Residue Replacements in a Nanobody Against a Tim44-like Domain Protein

The target is a Tim44-like domain-containing protein from Alphaproteobacteria, and the sequence shown may be only one domain of it: MNDKSFSEESFLKGAKKAFKIIVSSYKENNINEARNLLSPKVFDAFQGETSLGGNNLKSFQITELKASVIKIEVIKKIAKIKVLFESSQRSLFEKKTETLNVKDIWTFEKIIESNNPNWVLAEVTTE

The binder is a nanobody, its residues numbered straight along the chain rather than by an antibody scheme: QVQLQESGGGLVQPGGSLRLSCAASGTISSFIIMGWYRQAPGKERELVASIVLGRLKNYAESVEGRFTISRDNVKNTLYLQMNSLKPEDTAMYYCRDFLYNSWGQGTQVTVSS

Every statement here about how well a mutant binds rests on a modelled interface; the structures are computed too, and nothing has been measured.

The first mutant carries four replacements: tyrosine 59 to threonine, arginine 96 to methionine, phenylalanine 98 to tyrosine and leucine 99 to arginine. In the parent, the starting nanobody, Tyr59 in CDR2 grazes the target's Leu52 and Gly53. The other three sit in CDR3, where Arg96 lightly touches Gly48, Phe98 rests against Ala45, Gly48 and Glu49, and Leu99 covers Lys41 and Val42. Together the replacements are predicted to be strongly harmful, and the parent is kept. The model no longer places the binder with any certainty, so there are no new contacts to read. One likely contributor is the arginine at 99, which brings a positive charge close to the target's Lys41, but the four changes cannot be separated.

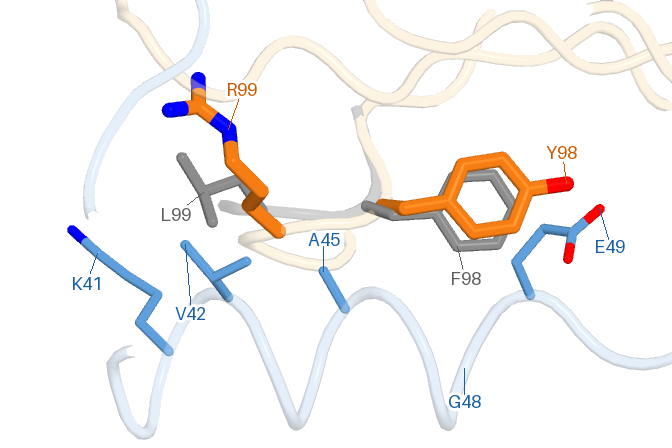
Leucine 99 to arginine and phenylalanine 98 to tyrosine, laid onto the parent's pose, with the old side chains in gray, the new ones in orange and target residues including Lys41, Val42, Ala45 and Glu49 in blue. Here and below, any dashes link polar atoms that lie close in one sampled model; the discussion ignores those that don't recur across predictions.

The next mutant has two replacements in CDR2: valine 52 to threonine and glycine 54 to histidine. Val52 lies against the target's Tyr26, Phe46 and Glu49, while Gly54 only brushes Val124. This pair, too, is predicted to be strongly harmful, and the parent does not change. Again the binder has no reliable placement. Threonine is close to valine in size but more polar, which may suit the surroundings of Tyr26 and Phe46 less well. Histidine is far larger than glycine, and its share of the loss is unknown.

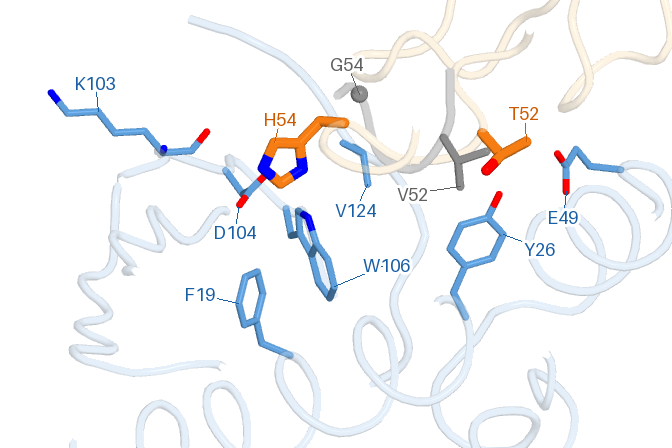
Glycine 54 to histidine and valine 52 to threonine, laid onto the parent's pose, near the target's Tyr26, Glu49, Asp104 and Val124.

Leucine 53 to methionine and tyrosine 100 to aspartate come next. Leu53, in CDR2, sits against the target's Phe46 and Trp106; Tyr100, in CDR3, makes slight contact with Lys41. The mutant is predicted to be harmful, so the parent stands. Yet the new methionine keeps both of its partners and adds Val23 and Tyr26, and Asp100 still makes slight contact with Lys41. What disappears is a contact elsewhere, between the binder's Arg55 and the target's Asp104. The contacts at the two replaced positions do not explain the result.

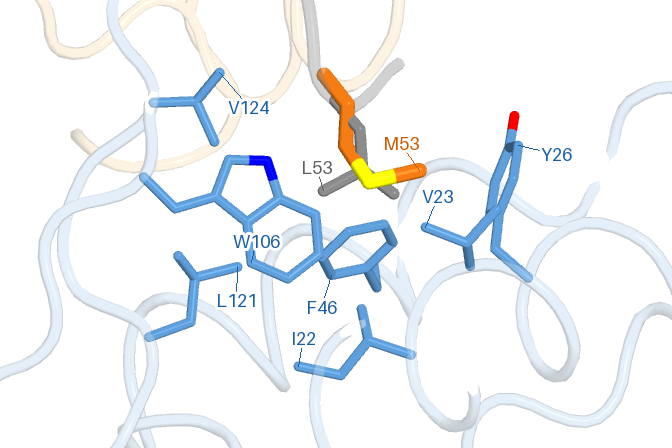
Leucine 53 to methionine, near the target's Val23, Tyr26, Phe46 and Trp106.

Another mutant pairs serine 30 to isoleucine with tyrosine 59 to alanine. Ser30, in CDR1, lies against the target's Val124, and Tyr59 grazes Leu52 and Gly53. These replacements are predicted to be harmless: the mutant comes out level with the parent, which is retained. Ile30 now touches Glu123 and Thr125 instead of Val124, and Ala59 keeps a faint contact with Leu52. Since the tyrosine touched the target so lightly, cutting it back to alanine probably gives up little.

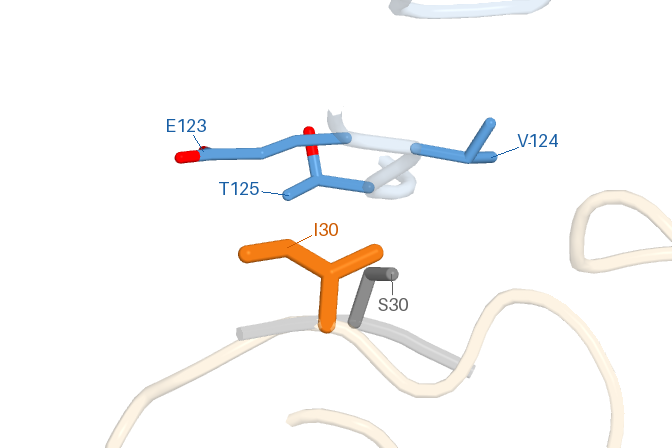
Serine 30 to isoleucine, near the target's Glu123, Val124 and Thr125.

Three loops change at once in the following mutant: isoleucine 33 to proline in CDR1, arginine 55 to asparagine in CDR2 and leucine 99 to glutamine in CDR3. Ile33 rests against the target's Ala45, Phe46 and Glu49. Arg55 hydrogen-bonds to Gln89, lies along Val102 and forms a salt bridge with Asp104. Leu99 covers Lys41 and Val42. The trio is predicted to be strongly harmful, and the parent remains. No dependable pose survives. Glutamine is polar where leucine is not, a plausible handicap beside Val42, but the proline and the loss of arginine's charge may matter as much.

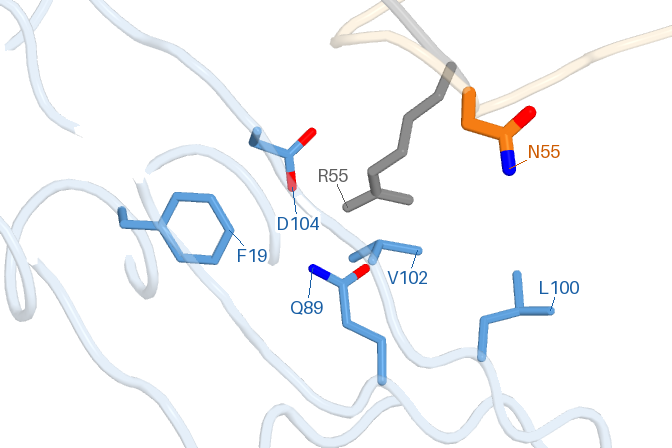
Arginine 55 to asparagine, laid onto the parent's pose, near the target's Gln89, Leu100, Val102 and Asp104.

Now isoleucine 32 becomes valine and phenylalanine 98 becomes methionine. Ile32, in CDR1, touches the target's Val42, Glu123 and Val124; Phe98, in CDR3, touches Ala45, Gly48 and Glu49. The prediction for this mutant is harmful, and the parent holds its place. Val32 keeps only a light touch on Val124, and Met98 keeps only Glu49. Valine is shorter than isoleucine, which probably costs some reach in CDR1, though the losses at 98 could weigh just as much.

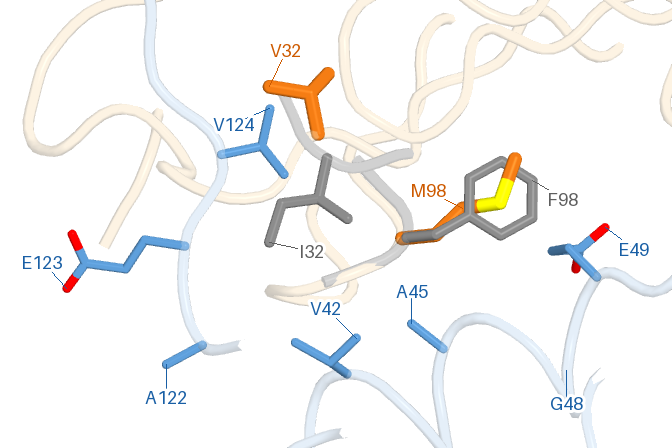
Isoleucine 32 to valine and phenylalanine 98 to methionine, near the target's Val42, Ala45, Glu49 and Val124.

Four replacements arrive together here: isoleucine 33 to phenylalanine, leucine 56 to serine, leucine 99 to isoleucine and tyrosine 100 to phenylalanine. Ile33 contacts the target's Ala45, Phe46 and Glu49; Leu56, in CDR2, lies against Tyr26; Leu99 covers Lys41 and Val42; Tyr100 lightly meets Lys41. As a group they are predicted to be harmful, and the parent carries on. Phe33, Ile99 and Phe100 all keep the partners of the residues they replace. Ser56, however, only skims Tyr26 and Lys27, probably because serine offers much less nonpolar surface. Elsewhere, Ser30 gains a backbone-to-backbone hydrogen bond with Val124 and Ile32 gains Phe46 and Leu121, while Ser50 loses its hydrogen bond and its contact with Glu49, and Val52 loses Glu49 as well.

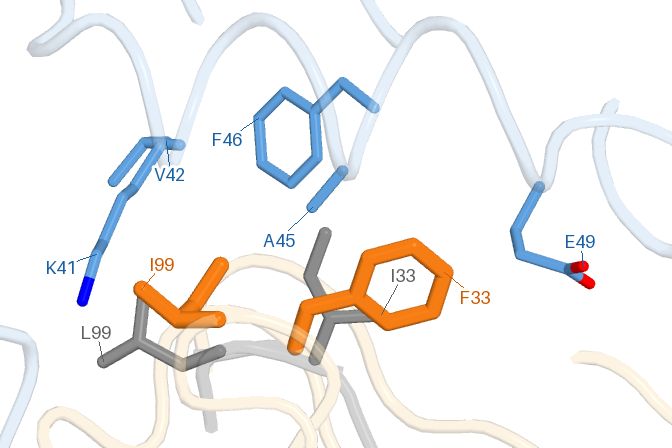
Isoleucine 33 to phenylalanine and leucine 99 to isoleucine, near the target's Lys41, Val42, Ala45, Phe46 and Glu49.

The next pair is isoleucine 32 to leucine and leucine 53 to tyrosine. Ile32 touches the target's Val42, Glu123 and Val124, and Leu53 sits against Phe46 and Trp106. The mutant is predicted to be strongly harmful, leaving the parent as it was. The binder cannot be placed with confidence. Tyrosine is bulkier than leucine and carries a polar hydroxyl, so it may fit poorly beside Phe46 and Trp106, but leucine at 32 could share the blame.

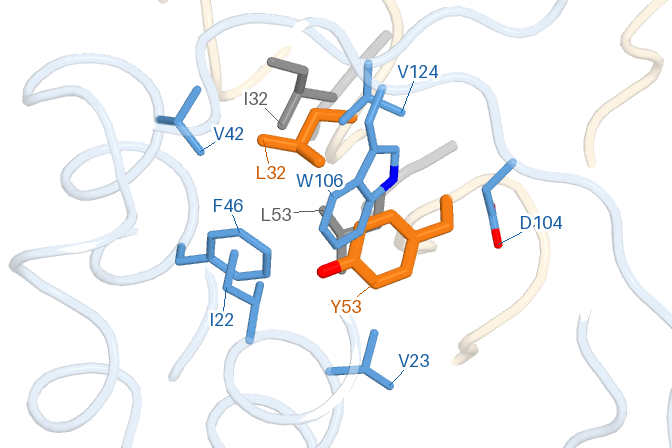
Leucine 53 to tyrosine and isoleucine 32 to leucine, near the target's Val42, Phe46, Trp106 and Val124.

Two CDR2 positions change next: serine 50 to alanine and leucine 56 to asparagine. Ser50 contacts the target's Glu49 and hydrogen-bonds to it; Leu56 lies against Tyr26. Harmful is the prediction, and the parent is not replaced. Ala50 merely grazes Glu49 and Leu52, while Asn56 still touches Tyr26 and gains a hydrogen bond to Lys27. Alanine has no hydroxyl and so cannot replace serine's hydrogen bond, a likely part of the cost. Farther off, Arg55 loses contact with Asp104, and the framework residue Asn73 loses Thr126.

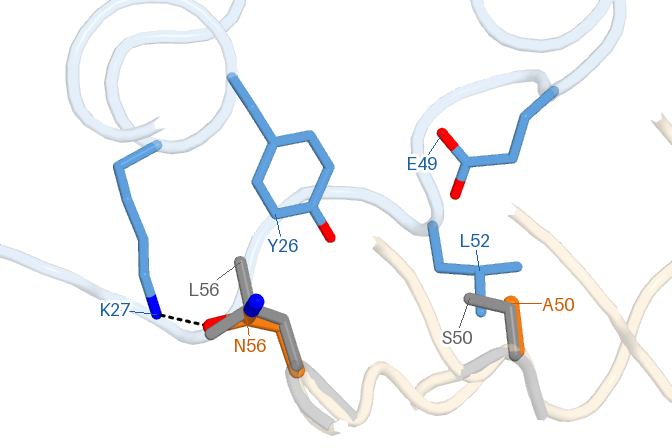
Serine 50 to alanine and leucine 56 to asparagine, near the target's Tyr26, Lys27, Glu49 and Leu52.

This mutant combines leucine 53 to valine with phenylalanine 98 to tyrosine. Leu53 rests against the target's Phe46 and Trp106, and Phe98 against Ala45, Gly48 and Glu49. The combination is predicted to be strongly harmful, and the parent persists. With no trustworthy pose, the new contacts are unknown. Valine is shorter than leucine and may fill the space near Phe46 and Trp106 less completely; tyrosine adds a polar group at 98. Neither effect is isolated.

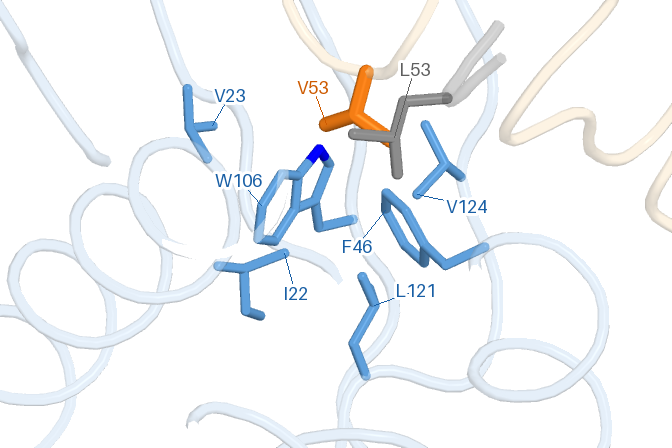
Leucine 53 to valine, near the target's Val23, Phe46, Trp106 and Val124.

Serine 30 to alanine, arginine 96 to phenylalanine and phenylalanine 98 to alanine make up the following mutant. Ser30 lies against the target's Val124, Arg96 lightly touches Gly48, and Phe98 covers Ala45, Gly48 and Glu49. Taken together, these are predicted to be strongly harmful, and the parent stays in use. Ala30 only skims Glu123 and Val124, Phe96 has no steady partner, and Ala98 reaches Ala45 alone. Ser50 also loses its contact with Glu49. Swapping a large aromatic side chain for a methyl group at 98 probably removes much of the CDR3 contact.

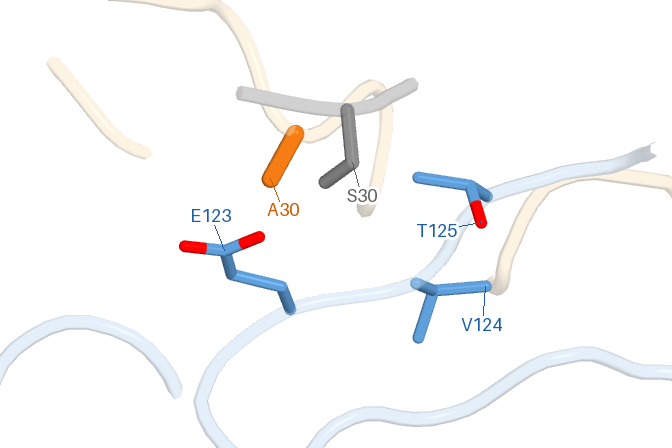
Serine 30 to alanine, near the target's Glu123, Val124 and Thr125.

Serine 30 to isoleucine returns, now with asparagine 58 to tyrosine and tyrosine 59 to serine. Ser30 touches the target's Val124. Asn58, in CDR2, hydrogen-bonds to Tyr26 and lies against Leu52, and Tyr59 grazes Leu52 and Gly53. This mutant is predicted to be harmful, so the parent is unchanged. Ile30 touches Glu123, Tyr58 contacts Tyr26, Leu52 and Gly53 but has lost the hydrogen bond, and Ser59 faintly touches Leu52. Because isoleucine 30 with alanine 59 was harmless, suspicion falls on tyrosine 58, a much larger residue than asparagine, though serine 59 is not cleared.

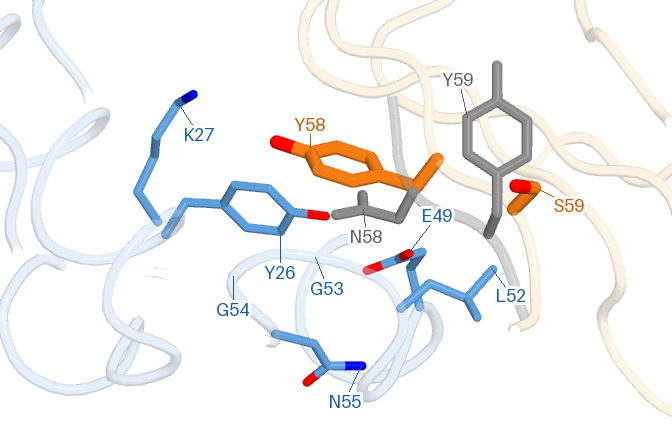
Asparagine 58 to tyrosine and tyrosine 59 to serine, near the target's Tyr26, Glu49, Leu52 and Gly53.

Next come isoleucine 33 to valine and arginine 55 to tyrosine. Ile33 rests against the target's Ala45, Phe46 and Glu49. Arg55 hydrogen-bonds to Gln89, touches Val102 and pairs with Asp104 in a salt bridge. The two are predicted to be helpful, and this mutant becomes the new parent. Val33 keeps all three partners. Tyr55 keeps the hydrogen bond to Gln89 and contacts Gln89, Leu100 and Val102, but gives up Asp104; nearby, Tyr100 gains fuller contact with Lys41. Tyrosine's aromatic ring may make up for the lost charge by contacting Leu100 and Val102, though the benefit could equally come from valine 33.

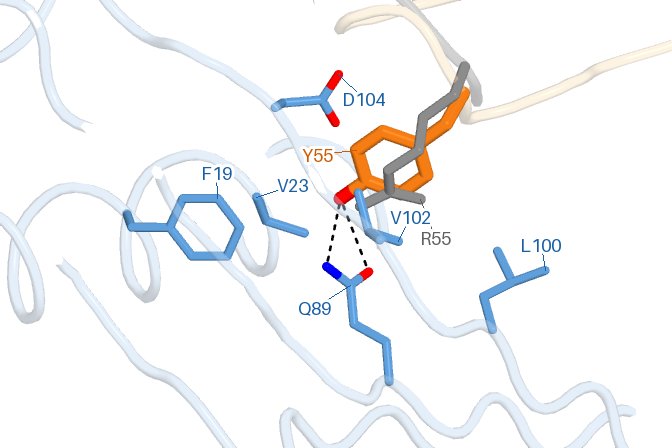
Arginine 55 to tyrosine, near the target's Gln89, Leu100, Val102 and Asp104.

On this new parent, three replacements are made: serine 29 to leucine, phenylalanine 31 to tyrosine and leucine 56 to isoleucine. Ser29, in CDR1, has no steady contact with the target; Phe31, also in CDR1, only brushes Val124; Leu56 touches Tyr26 and Lys27. The set is predicted to be helpful, and it is carried forward as the parent. Leu29 still has no steady contact and Ile56 keeps both partners, but Tyr31 now lies against Val124, Thr125 and Thr126. Its hydroxyl may suit the two polar threonines better than a plain phenyl ring, although the gain belongs to the set. Tyr100 loses its fuller contact with Lys41.

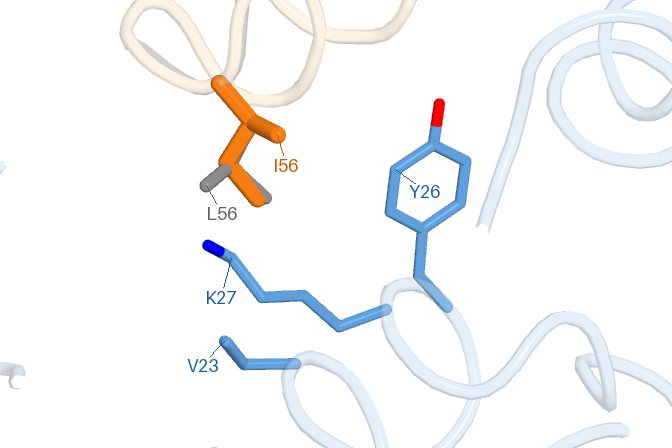
Leucine 56 to isoleucine, near the target's Val23, Tyr26 and Lys27.

The mutant that follows has asparagine 58 to aspartate, tyrosine 59 to leucine and leucine 99 to isoleucine. In the current parent, Asn58 hydrogen-bonds to the target's Tyr26 and Glu49 and touches Leu52; Tyr59 grazes Leu52; Leu99 covers Lys41 and Val42. Predicted to be strongly harmful, the mutant is dropped and the parent kept. The pose is too uncertain to yield contacts. Aspartate would put a negative charge beside the negatively charged Glu49, a likely source of repulsion, but the other two replacements may contribute.

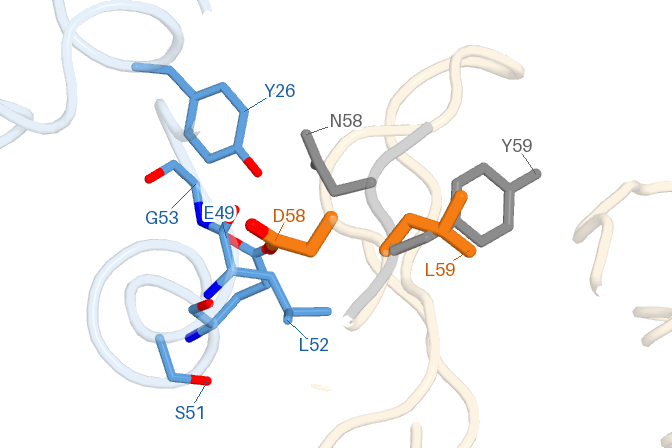
Asparagine 58 to aspartate and tyrosine 59 to leucine, laid onto the parent's pose, near the target's Tyr26, Glu49, Leu52 and Gly53.

Lysine 57 to isoleucine and tyrosine 100 to threonine are tried together. Lys57, in CDR2, has no steady contact with the target, and Tyr100 only lightly meets Lys41. The pair is predicted to be harmless, roughly matching the parent, which is kept. Neither Ile57 nor Thr100 holds a steady contact. Around them, Ser30 gains a side-chain hydrogen bond to the backbone of Val124, Tyr31 gains a backbone-to-backbone one with the same residue, and Ile32 gains Leu121, while Tyr31 loses its side contacts with Val124, Thr125 and Thr126. Residues that contribute little contact are probably easy to exchange.

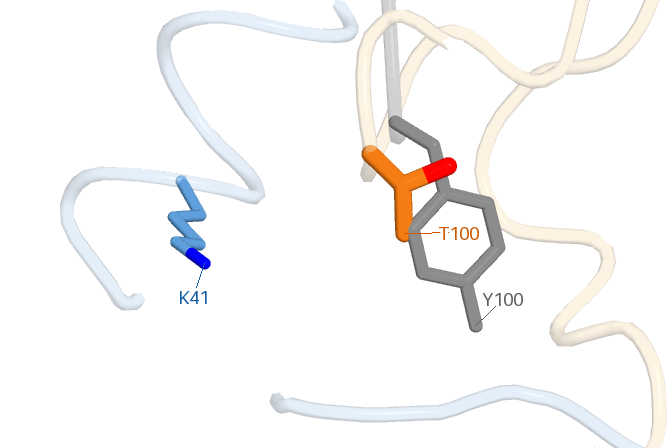
Tyrosine 100 to threonine, near the target's Lys41.

The same two replacements, lysine 57 to isoleucine and tyrosine 100 to threonine, now appear with methionine 34 to valine and tyrosine 55 to arginine. Met34, in CDR1, has no steady contact with the target. Tyr55 hydrogen-bonds to Gln89 and touches Gln89, Leu100 and Val102. The foursome is predicted to be helpful and becomes the parent. Arg55 touches Val102 and Asp104 and restores the salt bridge with Asp104, while Val34, Ile57 and Thr100 make no steady contact and Ile56 loses Lys27. Since isoleucine 57 and threonine 100 were harmless as a pair, the gain probably depends on arginine 55, valine 34 or both; arginine's positive charge does suit Asp104.

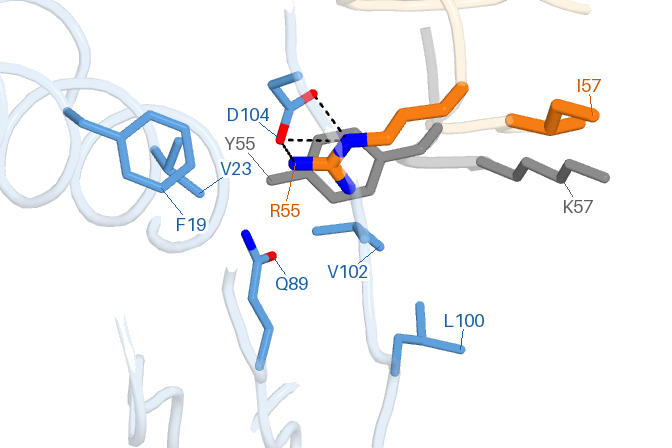
Tyrosine 55 to arginine and lysine 57 to isoleucine, near the target's Gln89, Leu100, Val102 and Asp104.

From this parent, serine 50 changes to aspartate, tyrosine 59 to phenylalanine and arginine 96 to leucine. Ser50 contacts the target's Glu49 and hydrogen-bonds to it, Tyr59 grazes Leu52 and Gly53, and Arg96 lightly touches Gly48. The outcome is predicted to be strongly harmful, and the parent is retained. The binder loses any confident placement. Aspartate at 50 sets a negative charge against Glu49, which probably repels it, though the trio cannot be untangled.

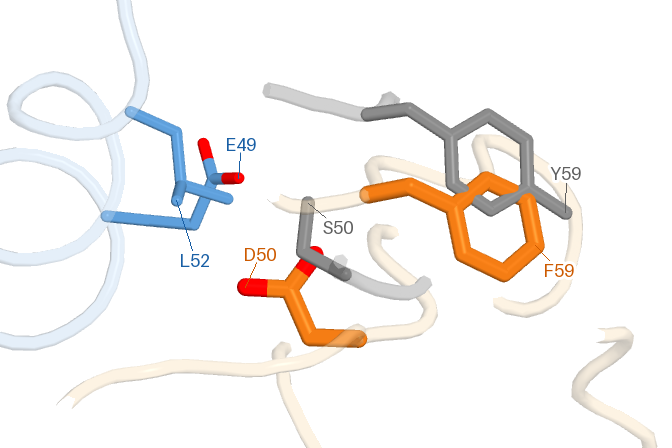
Serine 50 to aspartate and tyrosine 59 to phenylalanine, near the target's Glu49 and Leu52.

Another mutant of the same parent has tyrosine 31 to arginine, valine 33 to lysine, tyrosine 59 to leucine and phenylalanine 98 to isoleucine. Tyr31 lies against the target's Val124, Thr125 and Thr126; Val33 against Ala45, Phe46 and Glu49; Phe98 against Ala45, Gly48 and Glu49; and Tyr59 grazes Leu52 and Gly53. The four are predicted to be strongly harmful, and the parent is not displaced. Arg31 keeps its partners, and Leu59 still makes only light contacts. Lys33 gains a side-chain hydrogen bond to the backbone of Ala45 and touches Phe46, but loses Glu49; Ile98 keeps only Ala45. Tyr37 gains Glu49 and Ile56 gains Lys27, yet Ser50 loses its hydrogen bond and contact with Glu49, and Val52 loses Glu49. A charged lysine is probably a poor substitute for a small nonpolar residue at 33, but isoleucine 98 also gives up contacts.

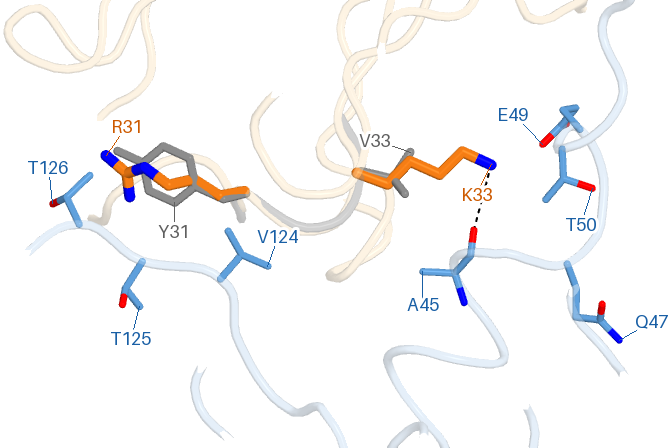
Valine 33 to lysine and tyrosine 31 to arginine, near the target's Ala45, Glu49, Val124 and Thr125.

That parent is the best design of the series, and its predicted improvement over the starting nanobody is large. It differs from the start by leucine 29, tyrosine 31, valine 33, valine 34, isoleucine 56, isoleucine 57 and threonine 100, with arginine 55 back in place: QVQLQESGGGLVQPGGSLRLSCAASGTILSYIVVGWYRQAPGKERELVASIVLGRIINYAESVEGRFTISRDNVKNTLYLQMNSLKPEDTAMYYCRDFLTNSWGQGTQVTVSS

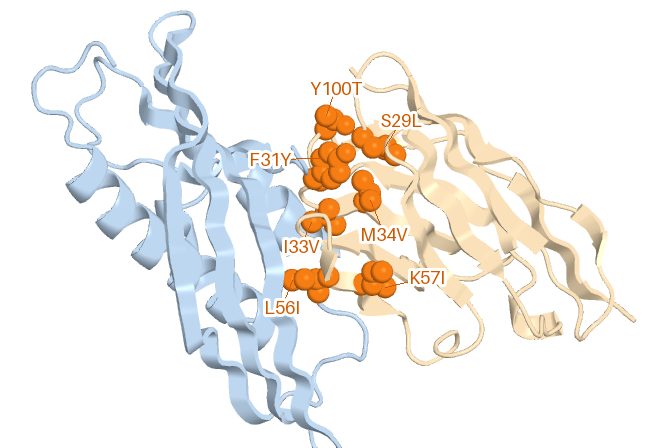
The whole final complex, with the target in pale blue, the binder in pale orange and the side chains that differ from the start shown as orange spheres.

What the predictions favor for this target is a largely nonpolar binding face with a few well-placed polar groups. At the center, the target's Ala45, Phe46 and Glu49 meet the binder's positions 33, 52 and 98. Position 33 does well with a small nonpolar side chain such as valine; proline and lysine appear only in strongly harmful mutants. Valine is the safe choice at 52, and phenylalanine at 98, where tyrosine, methionine, alanine and isoleucine all occur in harmful mutants. Leucine at 53 suits Phe46 and Trp106, and every tested alternative belongs to a harmful mutant.

At the edges, isoleucine 32 and leucine 99 cover Val42, and their replacements also appear only in harmful company. Tyrosine 31 serves the stretch from Val124 to Thr126. Position 56 favors a nonpolar leucine or isoleucine against Tyr26 over serine or asparagine.

Polar needs are specific. Serine 50 and asparagine 58 hydrogen-bond to Glu49, so added negative charge there is best avoided. Arginine 55 pairs with Asp104; tyrosine also occurs there in a helpful mutant, whereas asparagine occurs in a strongly harmful one.

Positions with little contact offer more freedom, but not without limit. Isoleucine 57 and threonine 100 are harmless together, as are isoleucine 30 and alanine 59. Other replacements at 59, and all those at 96, come only in harmful groups, so keeping the original tyrosine and arginine is the cautious choice. Most of these lessons come from replacements made together, and testing them singly would show which ones truly carry the effect.